Designing a minibinder against a histidine kinase 7TM domain

The surface the binder covers is mostly helical and largely hydrophobic, with arginines at one end and a short loop at the other. It belongs to a histidine kinase N-terminal 7TM domain-containing protein from Haloarculaceae. Nothing here rests on a binding measurement; every structure and outcome is a prediction.

Target sequence: MGSLLQVYLLGLSIGAAGCLSLSYVAWRYRPKPGTRPLAGSMLAAAFWLTTTLLSWASTDPTTAMFWRRLTYAGITLDVAFLFLFALEYGGTSGT

Starting binder, 90 residues: SDDDDDDDEEEFEEALEDYLSPENAKEVLGLYKFLKAHAKEAKENGDLELFVDLAILAGEGAVEVAKAKGYPEKAIEILEKYIKMVKKLA

Folding the sequences together gives this model.
């Protein structure tokens, strides 16, 4: 219950909301190169932050472990989307 | 020691630098190292194989997306090199 945990959970919540907002903005601009992978990466990051929040908020070790294992999906998808972003956006030459 | 991993990472970095600017190539290599750090955490929790399986699945999905969107062959090769390195983590 310490105040450090509450600050950490608040930070995760703000981060998740930020990632969802950025995903919306990226999706709205989806005609530009890389915006769809970026939107995907922000959704994966939001999923990652939310599952981390739930893991740390859990009082039962089995429940916390369940959420932690779900974070692996968020992390690995986020990396994959960021690779797609970098290869699409950063691979365009000549501009 | 890490000789095999260093060689694979150097080949991966060279492939990135051939396709991307040096700045972007360095950031993508850092993204792989970020993944490795999380794989180490998963290993400490007894979940390395789960993490690697998910990373491979996500990477193979990214290859399919890249093919569907018409990414250059070099970009697809970069993704496949990434998947090969991820497989070696387990």
């Amino acid at each position: 219950m310490g105040s450090l945990l509450q600050v950490y959970l608040l930070g995760l919540s703000i981060g998740a909301a930020g990632c969802l907002s950025l995903s919306y903005v990226a999706w709205r601009y989806r005609p530009k190169p890389g915006t769809r992978p970026l939107a995907g990466s922000m959704l994966a990051a939001a999923f990652w932050l939310t599952t981390t929040l739930l893991s740390w908020a859990s009082t039962d070790p089995t429940t916390a472990m369940f959420w932690r294992r779900l974070t692996y999906a968020g992390i690995t998808l986020d990396v994959a989307f960021l690779f797609l972003f970098a290869l699409e956006y950063g691979g365009t030459s000549g501009t | 020691s890490d000789d095999d991993d260093d060689d694979d990472e150097e080949e991966f970095e060279e492939a990135l630098e051939d396709y991307l600017s040096p700045e972007n190539a360095k950031e993508v290599l850092g993204l792989y190292k970020f993944l490795k750090a999380h794989a180490k955490e998963a290993k400490e929790n007894g979940d390395l194989e789960l993490f690697v399986d998910l990373a491979i699945l996500a990477g193979e999905g990214a290859v399919e997306v890249a093919k569907a969107k018409g990414y250059p062959e070099k970009a697809i090769e970069i993704l496949e090199k990434y998947i090969k390195m991820v497989k070696k983590l387990a």

The binder's second and third helices lie along the target from Arg68 to Leu84, while its first and fourth helices and its loops gather around target Leu87. Every mutation is in the binder, and each mutant is made from and compared with the incumbent, the best design so far.

1. What happens with Phe34Gln, in the second helix? The mutant draws level in the prediction, and the incumbent stays. The phenylalanine rests against target Trp48 and Val79, whereas glutamine finds no lasting partner. That hydrophobic contact apparently contributes little.

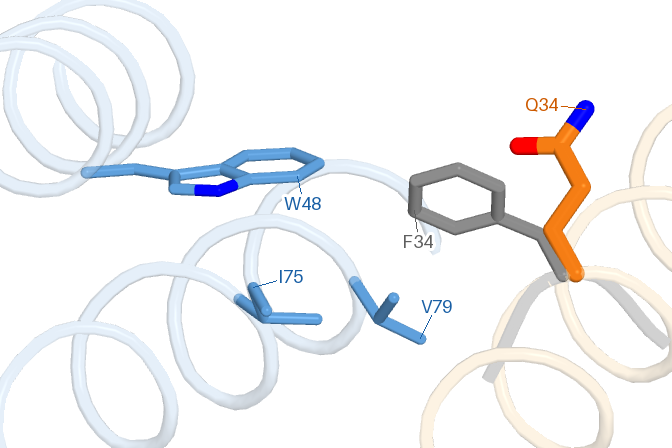
Phe34Gln beside target Trp48, Ile75 and Val79, with the old side chain gray, the new one orange and the target's residues blue. Only one of the repeated predictions is pictured each time, with dashes for its possible hydrogen bonds; the discussion ignores those that don't recur across predictions.

2. And Phe34Ser, a smaller side chain at the same place? Again the prediction shows no real change, so Phe34 remains. Serine also gives up target Trp48 and Val79. With polar residues of different lengths both tolerated, the ring looks dispensable.

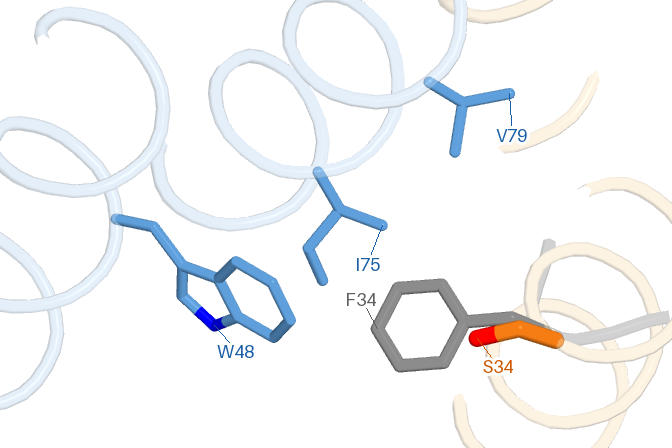
Phe34Ser with target Trp48, Ile75 and Val79.

3. How does Val28Ala fare, combined with Leu54Phe and Ala58Asn in the third helix? This mutant comes out ahead in the prediction and becomes the incumbent. Phe54 keeps the leucine's contacts with target Tyr72 and Ala73 and extends to Thr76. Asn58 lies against target Thr76 and Leu77, as alanine did, but adds hydrogen bonds to Thr76 and the Ala73 backbone. Meanwhile Ala28 only grazes target Phe83, where valine sat snugly, and binder Asn45 loses its hydrogen bond to target Arg68. A fuller fit around Thr76 plausibly outweighs those losses, though no single mutation can claim the credit.

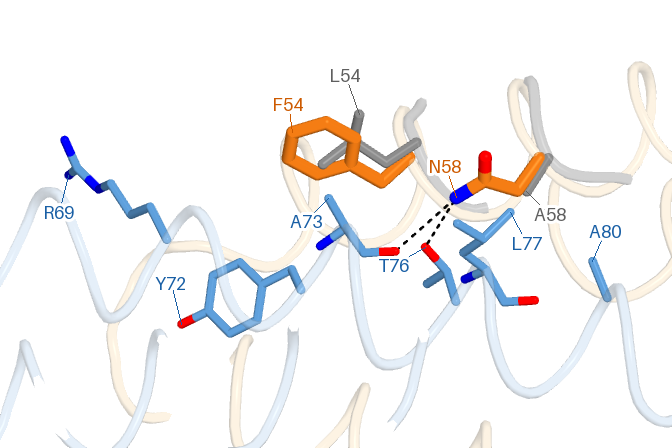
Leu54Phe and Ala58Asn along target Tyr72, Ala73, Thr76 and Leu77.

4. What of Tyr32Leu, Phe51Asn and Ala66His together? They come out far behind, with no reliable placement predicted for the binder, and are dropped. In the incumbent, Tyr32 and Ala66 merely brush target Phe83 and Leu84 respectively, while Phe51 covers Tyr72, Ile75 and Thr76. Trading that central ring for a small amide is the likeliest cause, but the other mutations may share the blame.

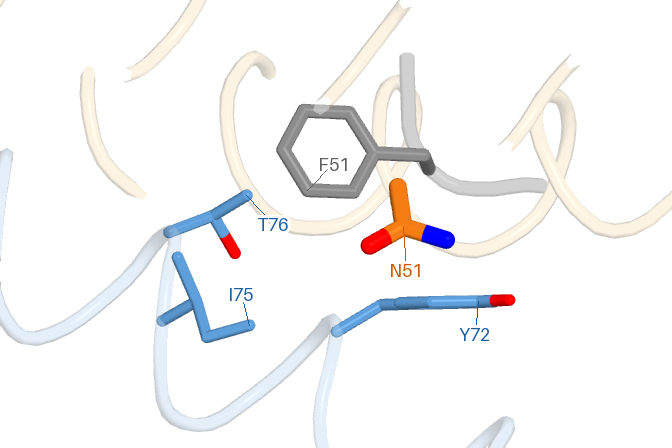
Phe51Asn laid onto the incumbent's pose, with target Tyr72, Ile75 and Thr76.

5. Does Ala55Val, in the third helix, make a difference? The prediction is essentially unchanged, and alanine stays. Valine meets target Thr76 just as alanine does, while binder Phe51 slips off target Ile75. There seems to be room for a little more hydrocarbon, but no reward for it.

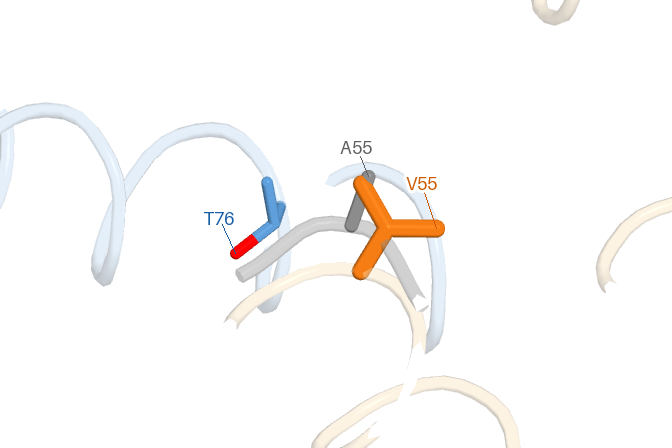
Ala55Val facing target Thr76.

6. What follows from His38Tyr, with Tyr71Val and Pro72Gln in the loop after the third helix? The mutant comes out behind in the prediction and is set aside. Tyr38 preserves the histidine's contacts with target Trp48 and Ile75, and neither residue at binder position 72 engages the target. Tyr71, however, lies against target Leu84, Leu87 and Glu88, hydrogen bonding to Glu88 and the Leu84 backbone, and valine keeps none of this. Binder Ala62 also shifts from target Leu84 to Ala80, and binder Leu31 and Phe51 each lose some packing. The lost tyrosine contacts may explain the result, although removing a proline could also loosen the loop.

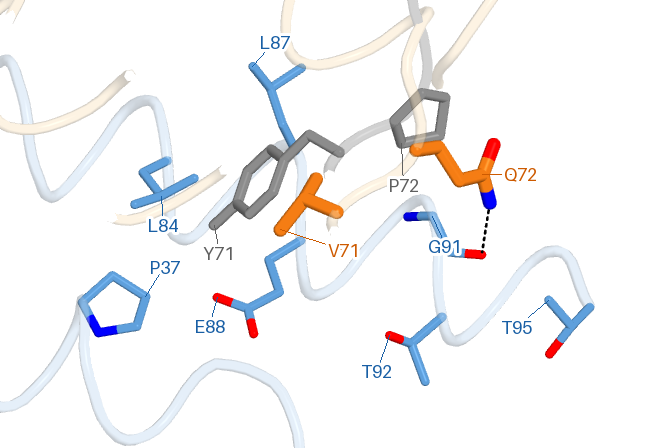
Tyr71Val and Pro72Gln near target Leu84, Leu87 and Glu88.

7. Where do Leu31Val, Asp47Lys and Tyr71Leu leave the design? They leave it behind in the prediction, so the incumbent holds. Val31 still reaches target Val79, Leu82 and Phe83. But Asp47, in the third helix, forms salt bridges with target Arg68 and Arg69 and a hydrogen bond to Tyr72; lysine forfeits these and brings a positive charge close to Arg69. Leu71 retains only packing against target Glu88. Charge repulsion and a weakened loop contact could both contribute.

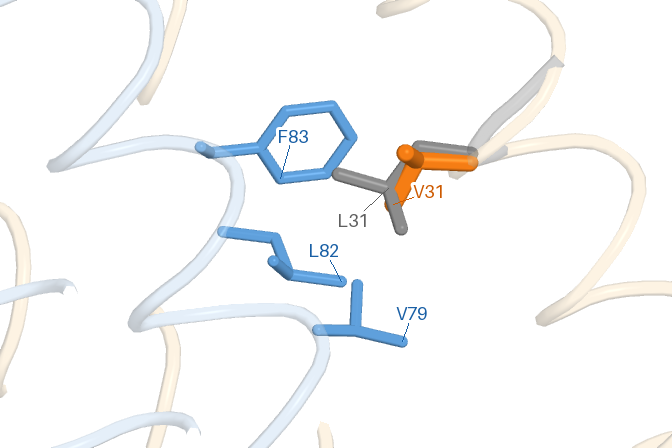
Leu31Val against target Val79, Leu82 and Phe83.

8. What does Asn24Ile do, early in the second helix? It comes out ahead in the prediction and joins the new incumbent. Asparagine has no persistent contact with the target, whereas isoleucine settles against its Gly90, and binder Leu20 now reaches target Leu87 too. Glycine leaves the backbone exposed, so a branched hydrophobic side chain can approach closely, probably extending the buried surface. This time the gain belongs to one mutation.

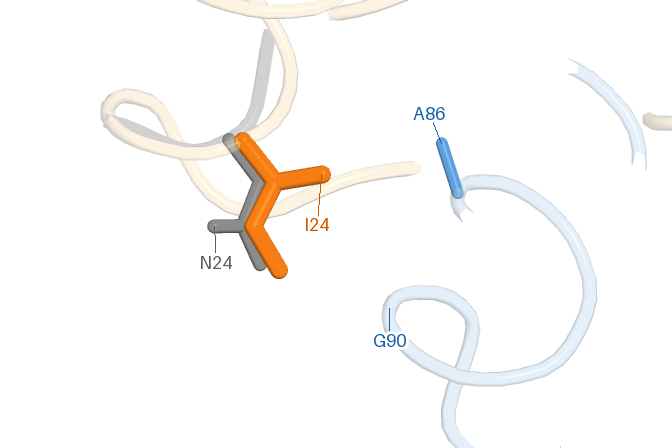
Asn24Ile beside target Ala86 and Gly90.

9. Does the shape of a side chain matter in Leu31Ile? Hardly: the prediction puts it level with the incumbent, which keeps leucine. Both isomers fit against target Val79, Leu82 and Phe83, although binder Ile24 loses touch with target Gly90 in the mutant. This greasy patch seems to accept either branching pattern.

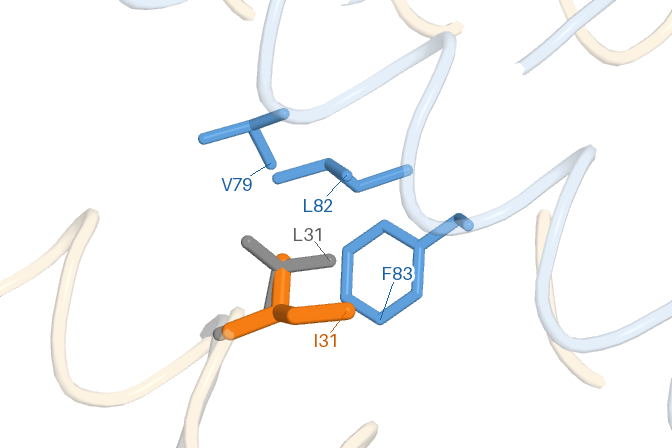
Leu31Ile with target Val79, Leu82 and Phe83.

10. How about Ala42Val, Asp47Arg and Tyr71Phe? The combination comes out far behind and is discarded; the prediction cannot settle on a bound arrangement. In the incumbent's geometry, Arg47 would face the target arginines that aspartate pairs with, Phe71 would lack the tyrosine's hydrogen-bonding hydroxyl, and Val42 would add bulk beside target Tyr72. Repulsion is a reasonable suspect, as with lysine, but it is not isolated here.

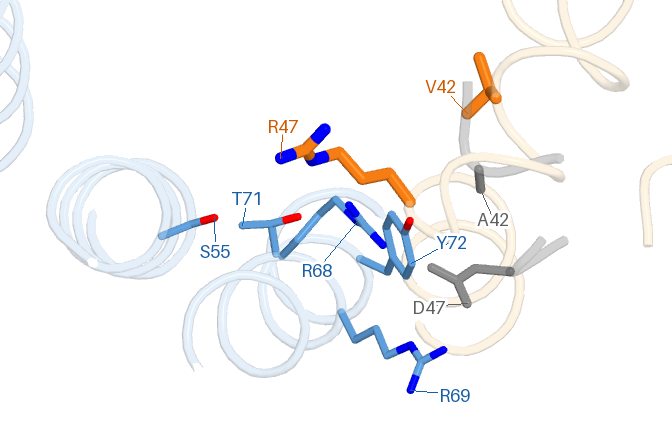
Asp47Arg and Ala42Val laid onto the incumbent's pose, near target Arg68, Arg69 and Tyr72.

11. What comes of Asp18Ser and Tyr19His, in the first helix, plus Ala42Glu? The predicted result is a tie, and none is kept. Position 18 stays clear of the target. His19 holds on to target Gly91 but loses the tyrosine's packing and backbone hydrogen bond at Leu87. Glu42 still lies on target Tyr72, now hydrogen bonding to it and forming a salt bridge with Arg68. A gain at one end may cancel a loss at the other.

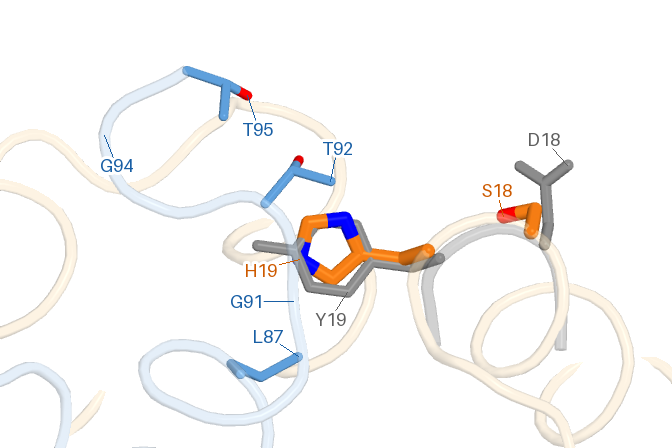
Tyr19His and Asp18Ser near target Leu87, Gly91 and Thr92.

12. Do Phe34Met, Ala42Val and Asn45Gln, all in the second helix, change the standing? They come out even in the prediction and are not carried forward. Met34 lets go of target Trp48 and Val79, and Val42 sits on Tyr72 as alanine does. The longer Gln45 keeps the contact with target Arg68 and adds hydrogen bonds to it and Tyr72, but binder Ile24, Leu35 and His38 lose packing, perhaps offsetting them. Valine at 42 is tolerated here, so it is unlikely to explain mutant 10 alone.

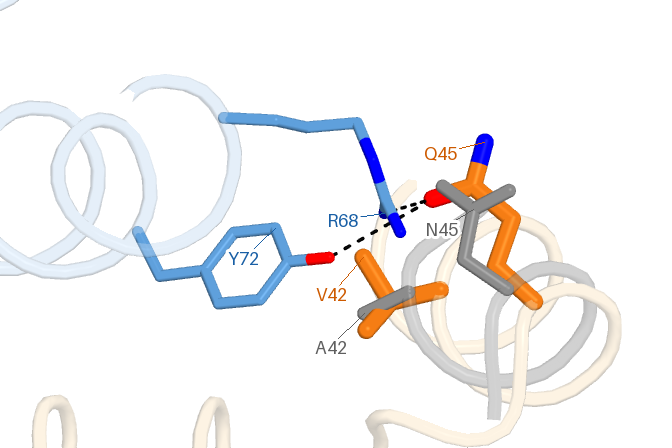
Asn45Gln and Ala42Val with target Arg68 and Tyr72.

13. What is the effect of His38Gln? The prediction scarcely moves, and histidine stays. Glutamine keeps target Ile75 but releases Trp48, while binder Asn45 and Asp47 lose their contacts with target Arg68. As at position 34, touching the tryptophan appears optional.

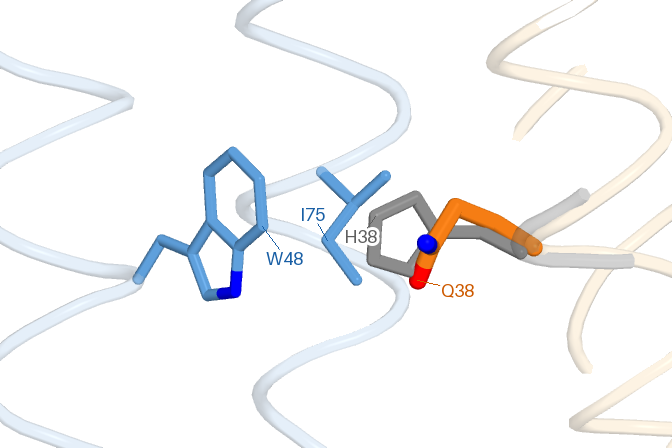
His38Gln beside target Trp48 and Ile75.

14. And His38Asn together with Phe54Leu and Asn58Ser? Behind is where this mutant comes out in the prediction, and the incumbent remains. Asn38 keeps only target Ile75, much like the tolerated glutamine. Leu54 touches the same residues as phenylalanine, with a smaller surface. Ser58 still meets target Leu77 but no longer packs against Thr76, hydrogen bonding to its backbone instead. Binder Ile24 also leaves target Gly90, and the contacts with target Arg68 lapse. Alongside mutant 3, this suggests that the larger pair at 54 and 58 fits better, without separating their contributions.

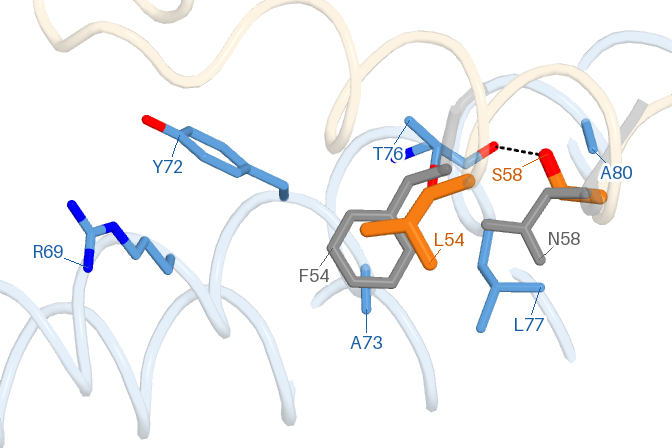
Phe54Leu and Asn58Ser along target Tyr72, Ala73, Thr76 and Leu77.

15. What happens when Asn45Ser, Ala66Arg and Tyr71Gln are combined? The mutant comes out far behind, without a trustworthy predicted complex, and is rejected. The mutations shorten a side chain that touches target Arg68, put a long charged one near hydrophobic Leu84, and remove the ring lying against Leu84, Leu87 and Glu88. Mutant 4 also enlarged binder Ala66, so crowding there is possible, but unproven.

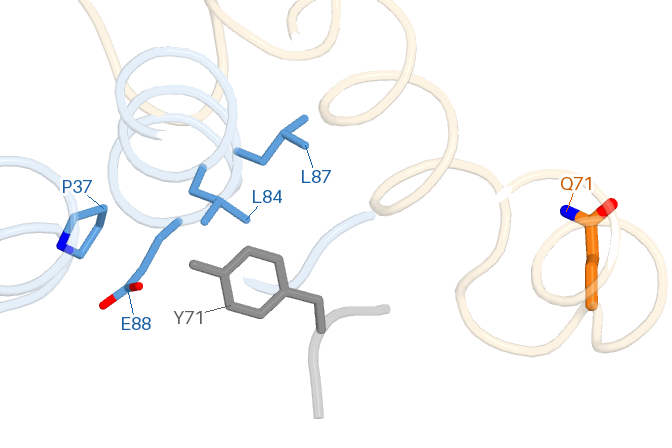
Tyr71Gln laid onto the incumbent's pose, near target Leu84, Leu87 and Glu88.

16. How does Ala55Glu compare? It comes out behind in the prediction, so alanine is retained. Glutamate still touches target Thr76, but binder Asn58 trades its packing there for a backbone hydrogen bond. Farther off, binder Tyr71 loses its hydrogen bond to target Leu84, and binder Tyr82 leaves target Val79. Since valine is tolerated, the likely problem is a longer, charged side chain in a close-packed spot with no countercharge.

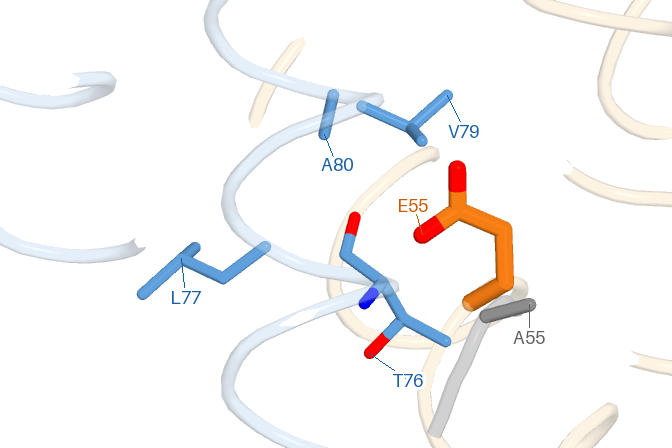
Ala55Glu among target Thr76, Leu77, Val79 and Ala80.

17. What do Asp47Glu, Ala62Met and Tyr71Thr bring? The prediction rates them on a par with the incumbent, which stands. Glu47 preserves the salt bridges to target Arg68 and Arg69 and the hydrogen bond to Tyr72. Thr71 abandons all the tyrosine's contacts, while Met62, in the third helix, spreads beyond target Leu84 to Ala80 and Phe81. The methionine may compensate; in any case, losing Tyr71 does not always cost the design.

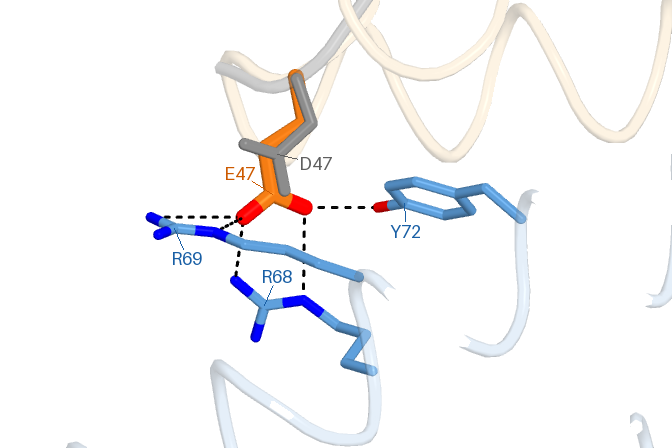
Asp47Glu with target Arg68, Arg69 and Tyr72.

The best design overall is mutant 8, carrying Asn24Ile, Val28Ala, Leu54Phe and Ala58Asn. It comes out ahead of the starting binder, with a confidently predicted interface.

Final sequence: SDDDDDDDEEEFEEALEDYLSPEIAKEALGLYKFLKAHAKEAKENGDLELFVDFAILNGEGAVEVAKAKGYPEKAIEILEKYIKMVKKLA

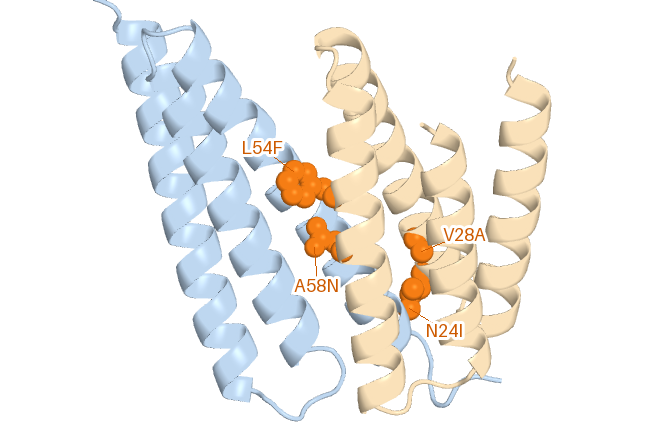
The whole final complex, with the target pale blue, the binder pale orange and the side chains that differ from the start as orange spheres.

What does this target want from a binder? Around its Tyr72 and Thr76, the predictions favor aromatic rings at binder positions 51 and 54, a small uncharged residue at 55 and a hydrogen-bonding asparagine at 58. Facing target Arg68 and Arg69, they favor aspartate or glutamate at 47. Farther along, they favor leucine or isoleucine at 31 against target Val79, Leu82 and Phe83, and isoleucine at 24 over target Gly90. Tyrosine at 71 is the safer choice beside target Leu84, Leu87 and Glu88, since the only mutant to hold level without it also has methionine at 62. Binder positions 34 and 38, by target Trp48, are forgiving.

The predictions argue against glutamate at 55. On the less direct evidence of combined mutations, they also discourage a positive charge at 47, a small polar residue at 51, bulk at 66, and shrinking 54 and 58 together.